# Interface replacements in a minibinder against an ABM domain-containing protein

The binder covers a surface where helices meet strands on its target, an ABM domain-containing protein from Eubacteriales. Leucines and valines line this surface, alongside glutamines and several charged side chains. The binder, 68 residues long, lies against it with two helices.

Target sequence: MIIAITSFKTKPGQRSEFVELAQDCIKGTHAEKGNVMYEALLAPEDENTVFYIEQWENLETAVAHLQAPHYLAFSQKSVELRVGEPKVELFNAEKLTPEDFRKIFDNIPKTK

Starting binder sequence: NEASEKLEAKIERLIAATPEQLPDAIKKFKEAKENGDEDAARELRQKIHALKDRIAIFLMLLEINKQQ

This is the structural model for those sequences.
């Protein structure tokens, strides 16, 4: 499973327009094969920061997303609303199950 | 493994196709600037930045794929 965390810095006063511009990309992305999550999140402490949190079933579906017309359009149009390059962090991760949590809990050393 | 190698090759082809567009876009951007065509220059600047961002993400995906 691929998790992506992307942060954008917007020009002063342009965070709402940035998020509005993103709506077609978000909607199109939700229809893509293998998209588990794709959401824009606002940082309450910084009025010029937008995070994207993405979850993809695998690398193939993440690669396909970078070729999608709605991604390409957003990536180009958003340049004028942002400052600098996006900060992108990518993770290959496995979702923990209830059984995984039980094994972790059972192996915690008891304290006296 | 074979599946990881096939995906690596696909990502490398996508990266190679993107840089072939970048020199042309930079050349056209310089020409638009010299001709005073501010609308064309702005659009080409946006395209150049988007291409660079996309290449960077593909390189990160290549690295993740190699660690599997």
């Amino acid at each position: 499973m691929i998790i992506a965390i992307t942060s954008f810095k917007t020009k002063p006063g342009q965070r709402s327009e940035f998020v509005e511009l993103a709506q077609d990309c978000i909607k199109g992305t939700h229809a893509e094969k293998g998209n588990v999550m794709y959401e824009a999140l606002l940082a309450p402490e910084d009025e010029n920061t937008v995070f994207y949190i993405e979850q993809w079933e695998n690398l193939e579906t993440a690669v396909a997303h970078l070729q999608a017309p709605h991604y390409l359009a957003f990536s180009q149009k958003s340049v004028e609303l942002r400052v600098g390059e996006p900060k992108v962090e990518l993770f290959n991760a496995e979702k923990l199950t209830p059984e995984d949590f039980r094994k972790i809990f059972d192996n915690i050393p008891k304290t006296k | 493994n074979e599946a990881s190698e096939k995906l690596e090759a696909k990502i490398e082809r996508l990266i190679a196709a993107t840089p072939e567009q970048l020199p042309d876009a930079i050349k056209k951007f310089k020409e638009a600037k010299e001709n005073g065509d501010e609308d064309a220059a702005r659009e080409l600047r946006q395209k150049i930045h988007a291409l660079k961002d996309r290449i960077a993400i593909f390189l990160m995906l290549l690295e993740i794929n190699k660690q599997q």

All structures and binding changes described here are computational predictions, not experimental observations.

At the start, binder helix 1 rests on target Leu59, Glu60, Val63 and Gln67. Helix 2 runs from target Val79 and Glu80, past Leu66, to Leu90 and Asn92. Every replacement is made in the binder, and each variant is compared with the parent sequence, the best design up to that point.

1. In p.Lys47Tyr + p.Ile64Val, the original Lys47 grazes target Gln76, and Ile64 rests on target Leu59, Leu90 and Asn92. Against the target, the pair makes for a worse predicted binder and is dropped. Tyr47 lies against Gln76, but Val64 only brushes target Ile2, Leu90 and Asn92. Binder Arg54 exchanges its hydrogen bond to the target Leu66 backbone for packing against target Leu66 and Tyr71. The lost bond and looser fit at position 64 may both contribute.

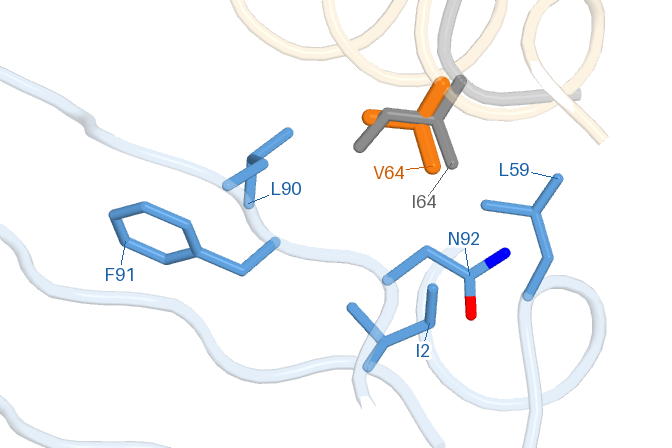
The site of p.Ile64Val near target Leu59, Leu90 and Asn92, with the old side chain gray, the new one orange and target residues blue. Only one of the repeated predictions is pictured each time, with dashes for its possible hydrogen bonds; the discussion ignores those that don't recur across predictions.

2. The variant p.Ala50Tyr + p.Leu61Ser alters Ala50, which sits against target Ser75 and Gln76, and Leu61, which meets target Val63 and Leu90. Its computed binding strength shrinks sharply, and the parent sequence stays. No reliable bound arrangement emerges. Tyrosine may crowd a space suited to alanine, while serine would leave a hydrophobic patch poorly covered.

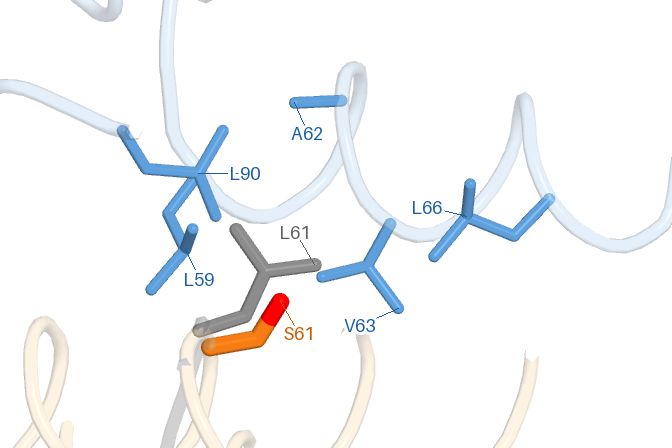
The site of p.Leu61Ser with target Leu59, Val63 and Leu90.

3. In p.Leu14Ile + p.Phe58Arg, the outgoing Leu14 touches target Gln67 and Phe58 touches target Leu66. According to the prediction, the variant binds far worse than the parent sequence, which is kept. Its placement is uncertain, but bringing a charge beside nonpolar Leu66 is a plausible cost.

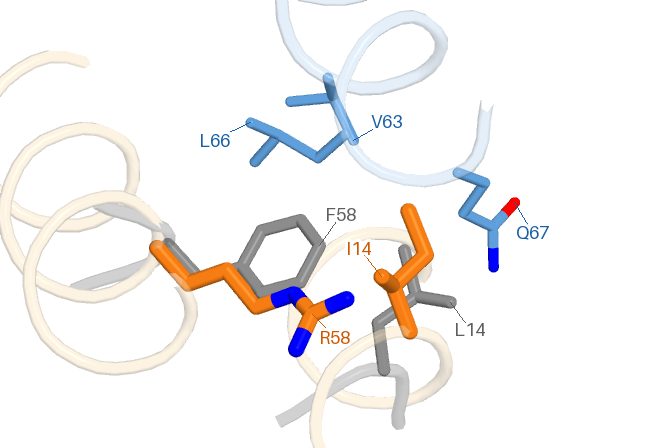
The sites of p.Leu14Ile + p.Phe58Arg with target Val63, Leu66 and Gln67.

4. The pair p.Phe58Leu + p.Met60Val changes Phe58, beside target Leu66, and Met60, which spans target Val88 and Leu90. The model expects binding to hold, so the parent sequence stays. Leu58 still meets Leu66, while Val60 keeps Leu90 and loses Val88. Smaller hydrophobic side chains appear adequate in this combination.

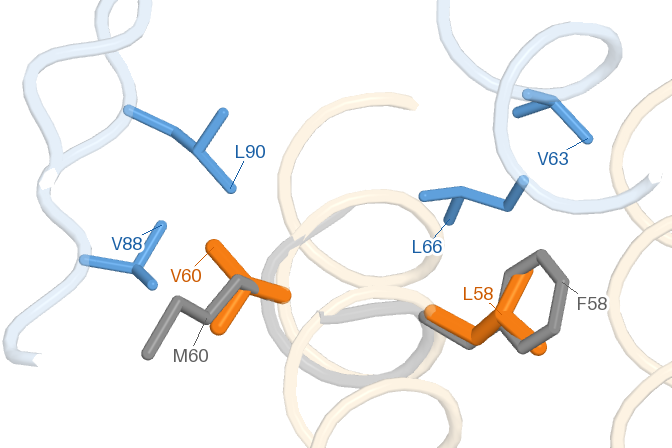
The sites of p.Phe58Leu + p.Met60Val with target Leu66, Val88 and Leu90.

5. In p.Lys47Gly + p.Asp53Ser, Lys47 starts at the fringe of target Gln76. Asp53 forms a salt bridge with target Arg82, touches Pro86 and lies near the like-charged Glu85. With these replacements, the modelled complex seems more loosely bound, and neither is kept. The variant cannot be placed with confidence. Serine cannot supply the charge pairing, and glycine may destabilize the helix.

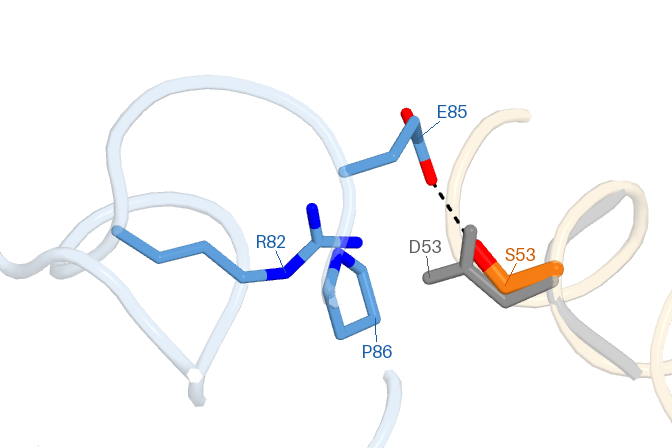
The site of p.Asp53Ser with target Arg82, Glu85 and Pro86.

6. The variant p.Ile11Lys + p.Lys47His replaces Ile11, which leans on target Val63, and Lys47, which skims target Gln76. This makes for a much worse predicted binder, and it is set aside. Its contacts are unresolved, though lysine is probably a poor partner for the hydrophobic Val63.

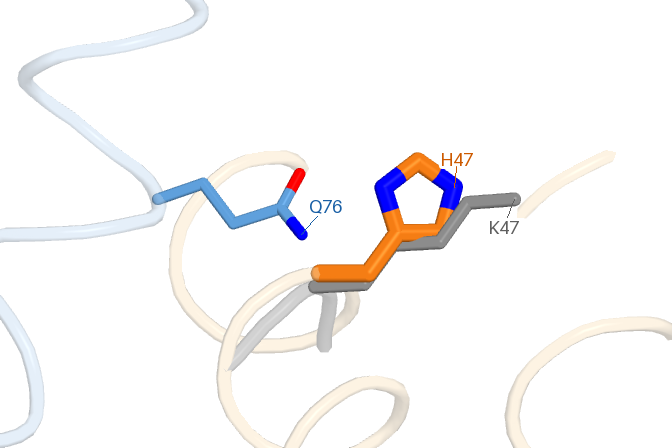
The site of p.Lys47His with target Gln76.

7. In p.Leu7Ile + p.Arg42Asn + p.Leu61Trp, the original Leu7 meets target Leu59 and Glu60, Arg42 meets target Glu80, and Leu61 meets target Val63 and Leu90. Predicted binding strength shrinks greatly, leaving the parent sequence in place. No dependable complex results. Tryptophan may be too bulky for position 61, although the other replacements could share the blame.

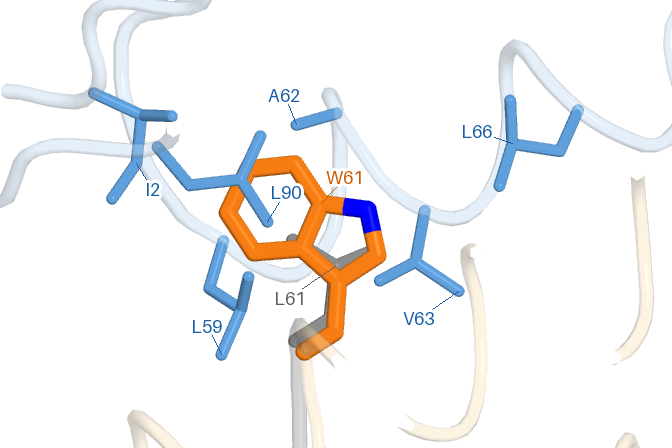
The site of p.Leu61Trp with target Ala62, Val63 and Leu90.

8. The variant p.Gln46Arg + p.Lys47Glu + p.Met60Leu alters helix 2. Gln46 lies against target Gln76, Val79 and Glu80, Lys47 just reaches Gln76, and Met60 covers target Val88 and Leu90. According to the prediction, it binds worse than the parent sequence and is discarded. With no trustworthy bound geometry, the cause remains unclear.

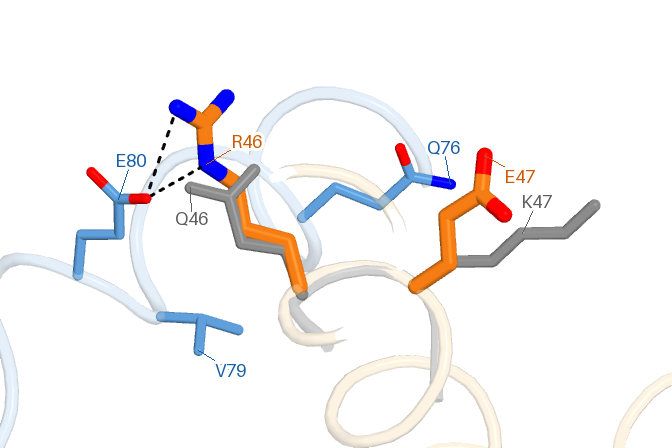
The sites of p.Gln46Arg + p.Lys47Glu with target Gln76, Val79 and Glu80.

9. In p.Leu7Met + p.Lys10Arg + p.Ala50Arg, Leu7 initially contacts target Leu59 and Glu60, Lys10 brushes target Gln67, and Ala50 abuts target Ser75 and Gln76. The model expects binding to fall steeply, and the parent sequence remains. The binder's position is poorly defined. As in variant 2, a large side chain at position 50 may obstruct the target helix, but neither variant tests this alone.

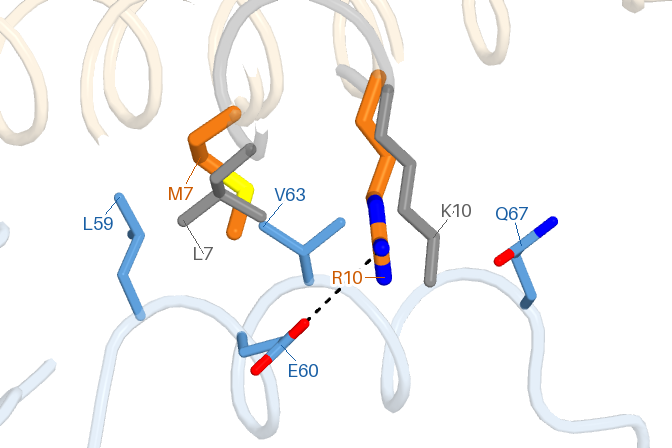
The sites of p.Leu7Met + p.Lys10Arg with target Leu59, Glu60 and Gln67.

10. The variant p.Leu7Arg + p.Ile57Gly + p.Ile64Thr replaces Leu7 (against target Leu59 and Glu60), Ile57 (against target Leu66 and Val88) and Ile64 (against target Leu59, Leu90 and Asn92). The computed complex seems far more loosely bound, and the variant is dropped. No convincing fit is found, probably because so much hydrophobic surface disappears at once.

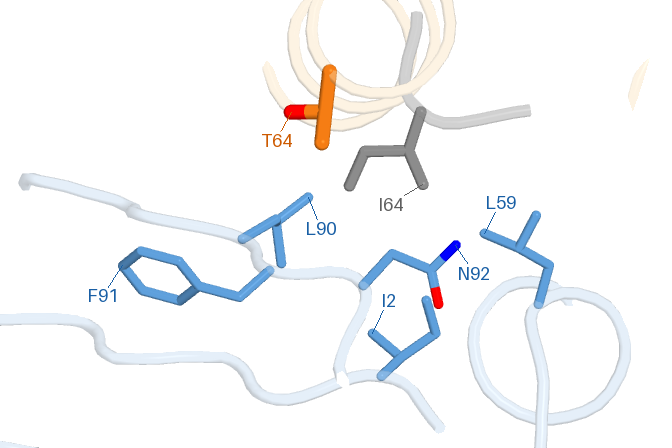
The site of p.Ile64Thr, with the variant laid onto the earlier design's pose, beside target Leu59, Leu90 and Asn92.

11. In p.Arg45Tyr + p.Phe58Leu, the original Arg45 has no consistent target partner, and Phe58 rests on target Leu66. Against the target, the pair makes for a better predicted binder, which becomes the parent sequence. Tyr45 reaches target Val79, and Leu58 retains Leu66. Binder Arg42 gains a salt bridge with target Glu80, binder Arg54 shifts its packing from target Leu72 to Leu66, and binder Asp53 no longer sits close to target Glu85. Covering Val79 with a ring and improving the charge pairing may both help, although neither replacement is tested alone.

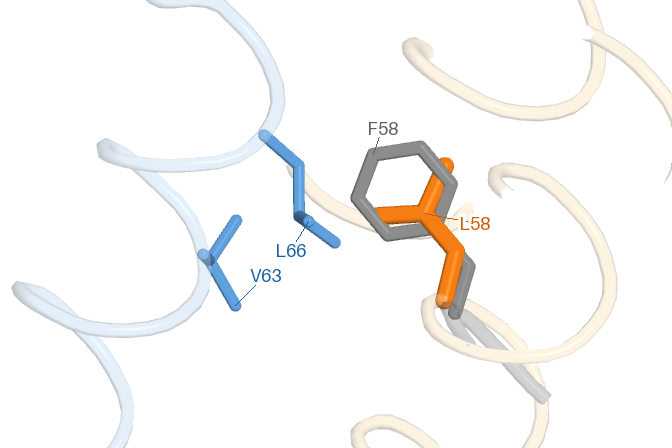
The site of p.Phe58Leu with target Val63 and Leu66.

12. The pair p.Ile57Asn + p.Gln68His changes Ile57, set against target Leu66 and Val88, and the terminal Gln68, which lightly touches target Leu59 and Asn92. Modelled binding strength shrinks sharply, and neither replacement is retained. Asn57 keeps Leu66 and hydrogen-bonds to target Tyr71 but loses Val88, while His68 hydrogen-bonds to Asn92. Binder Lys52 gains a salt bridge with target Glu85, and binder Arg54 stops packing against Leu66. The new polar contacts apparently cannot repay the lost hydrophobic packing.

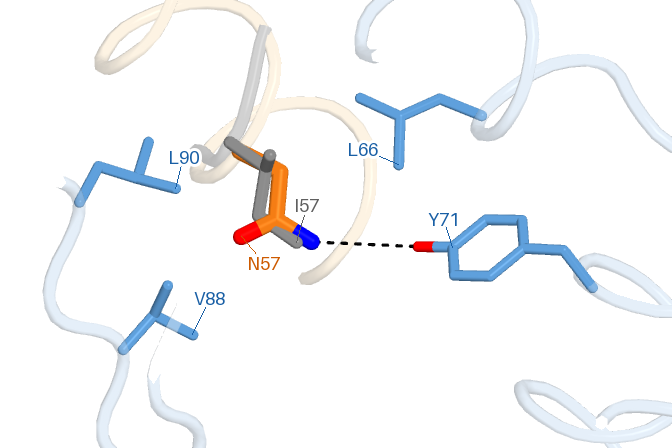
The site of p.Ile57Asn with target Leu66, Tyr71 and Val88.

13. In p.His49Phe + p.Asp53Ser, the outgoing His49 touches target Val79, and Asp53 pairs with target Arg82 and rests on Pro86. According to the prediction, the variant binds far worse than the parent sequence, which stays. Phe49 spreads over target Val79, Arg82, Gly84 and Glu85, but Ser53 scarcely reaches Arg82 or Pro86. Binder Arg54 also loses its packing against target Leu66. Both variants containing Ser53 fare worse, suggesting that the salt bridge matters.

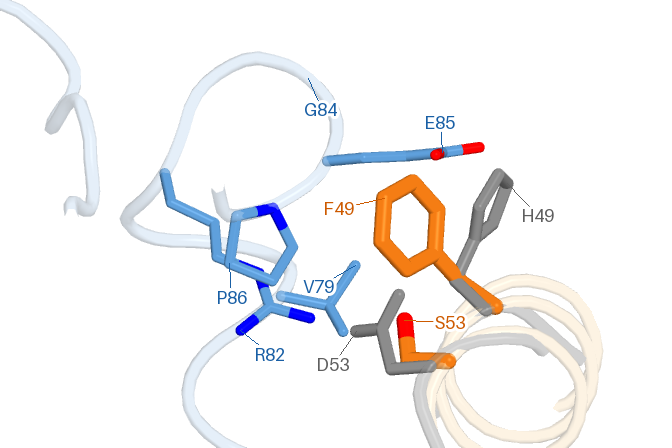
The sites of p.His49Phe + p.Asp53Ser with target Val79, Arg82, Glu85 and Pro86.

14. The variant p.Ile11Val + p.Leu14Val + p.Arg54Gly shortens Ile11 and Leu14, which meet target Val63 and Gln67 respectively. It also replaces Arg54, which lies against target Leu66 and Tyr71 and hydrogen-bonds to the Leu66 backbone. The model expects binding to fall a long way, and the variant is discarded. Both valines keep their partners, whereas Gly54 hardly reaches Leu66 or Tyr71. Losing that long side chain is a likely cost, despite a new salt bridge between binder Lys52 and target Glu85.

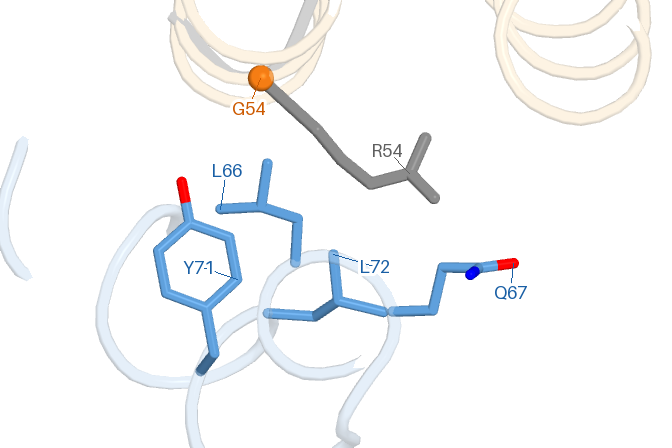
The site of p.Arg54Gly with target Leu66, Gln67 and Tyr71.

15. In p.Pro19Lys + p.Lys47Leu + p.Arg54Lys, Pro19 has no lasting target contact, and Lys47 now rests on target Gln76. Arg54 contacts target Tyr71 and Leu66, including the backbone hydrogen bond. With these replacements, the predicted complex seems far more tightly bound, and the variant becomes the parent sequence. Lys19 finds no regular partner, Leu47 grazes Gln76, and Lys54 keeps only the packing against Leu66. These contacts do not explain the gain. Removing a proline may stabilize helix 1, but that effect is not isolated.

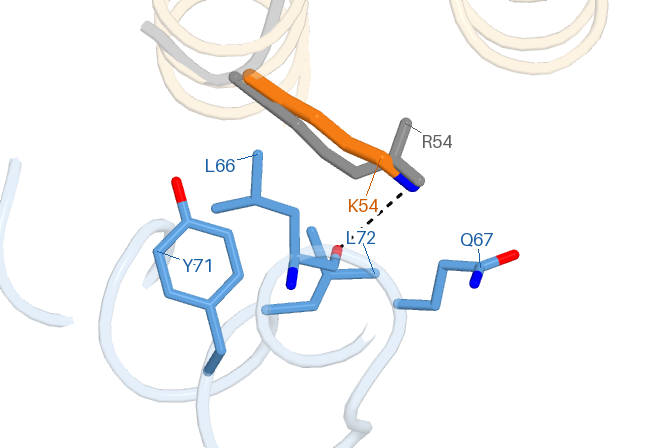
The site of p.Arg54Lys with target Leu66, Gln67 and Tyr71.

16. The pair p.Leu14His + p.Pro23Ala replaces Leu14, which leans on target Gln67, and Pro23, which has no stable target contact. It makes for a better predicted binder, and both replacements enter the parent sequence. His14 keeps the packing and adds a hydrogen bond to Gln67. Binder Lys10 gains a salt bridge with target Glu60, binder Glu43 a backbone hydrogen bond with target Gln76, and binder Lys54 a contact with target Tyr71. Histidine plausibly suits the glutamine amide, while alanine may steady helix 1.

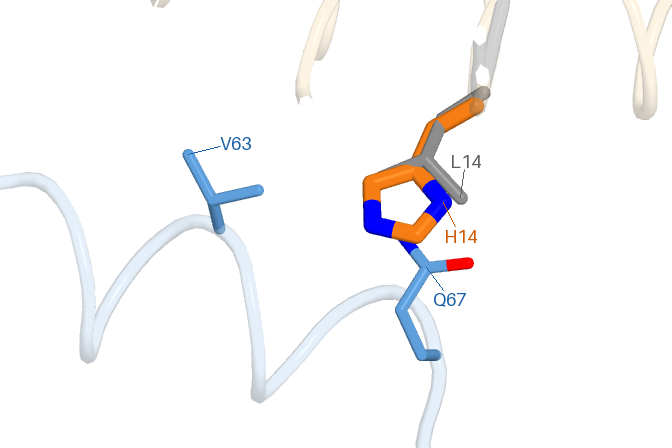
The site of p.Leu14His with target Val63 and Gln67.

17. In p.Glu31Ala + p.Lys66Arg, neither binder Glu31 nor binder Lys66 consistently touches the target. Computed binding strength persists at about the same level, and the parent sequence is unchanged. The new side chains also lack regular partners, which probably accounts for the result.

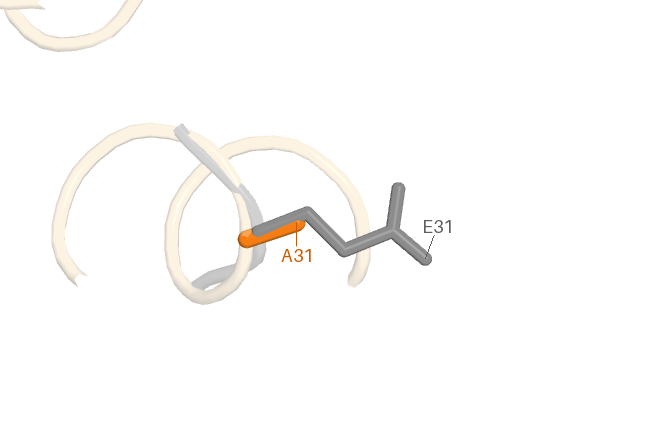
The site of p.Glu31Ala, with no target residue close enough to be drawn.

18. The variant p.Ile57Leu + p.Ile64Val changes Ile57, against target Leu66 and Val88, and Ile64, against target Leu59, Leu90 and Asn92. According to the prediction, it binds about as well as the parent sequence, which is kept. Leu57 retains both partners and adds target Tyr71, while Val64 holds only Leu59. Target Leu66 gains packing from binder Leu61 and loses it from binder Lys54. Gains and losses may roughly cancel.

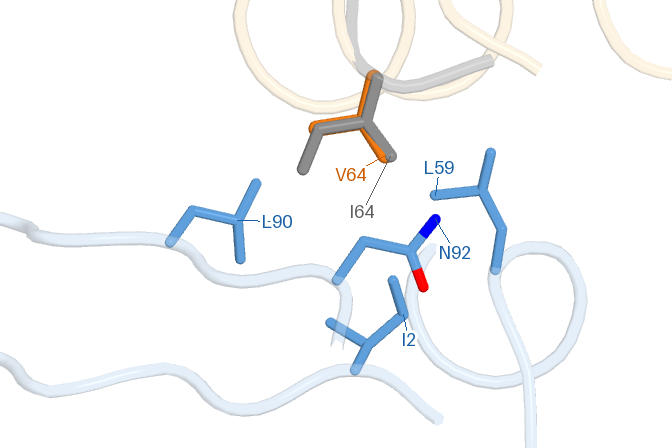
The site of p.Ile64Val with target Ile2, Leu59, Leu90 and Asn92.

The best design overall is variant 16, which is predicted to bind far better than the starting design, with a confidently modelled interface. It carries p.Leu14His + p.Pro19Lys + p.Pro23Ala + p.Arg45Tyr + p.Lys47Leu + p.Arg54Lys + p.Phe58Leu.

Final binder sequence: NEASEKLEAKIERHIAATKEQLADAIKKFKEAKENGDEDAARELYQLIHALKDKIAILLMLLEINKQQ

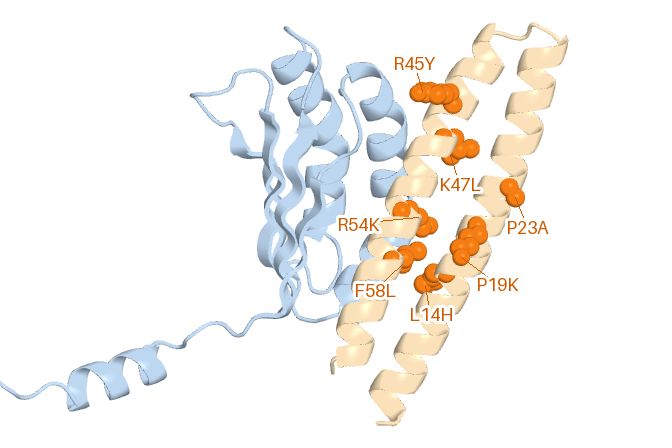
The whole final complex, with the target pale blue, the binder pale orange and side chains that differ from the start as orange spheres.

The predictions favor a hydrophobic center, with binder Leu7, Ile11, Ile57, Leu58, Met60, Leu61 and Ile64 covering target Leu59, Val63, Leu66, Val88 and Leu90. Conservative nonpolar replacements at binder positions 57, 58, 60 and 64 are tolerated in some combinations. Further along, the favored binder keeps a small Ala50 against target Ser75 and Gln76, and sets the Tyr45 and His49 rings on target Val79.

Around this center, the predictions favor matched polar partners. Binder Lys10, Arg42 and Asp53 form salt bridges with target Glu60, Glu80 and Arg82 respectively, and binder His14 hydrogen-bonds to target Gln67. Binder position 54 appears to need a long, basic side chain: in the final model, its lysine lies against target Leu66 and Tyr71 and hydrogen-bonds to Gln67 and the Leu66 backbone.

Because every variant combines replacements, these preferences are inferences. They argue against prolines within helix 1, bulky side chains at binder position 50, tryptophan at 61, loss of the acid at 53, glycine at 54, and polar or charged side chains at 11, 57, 58 and 61.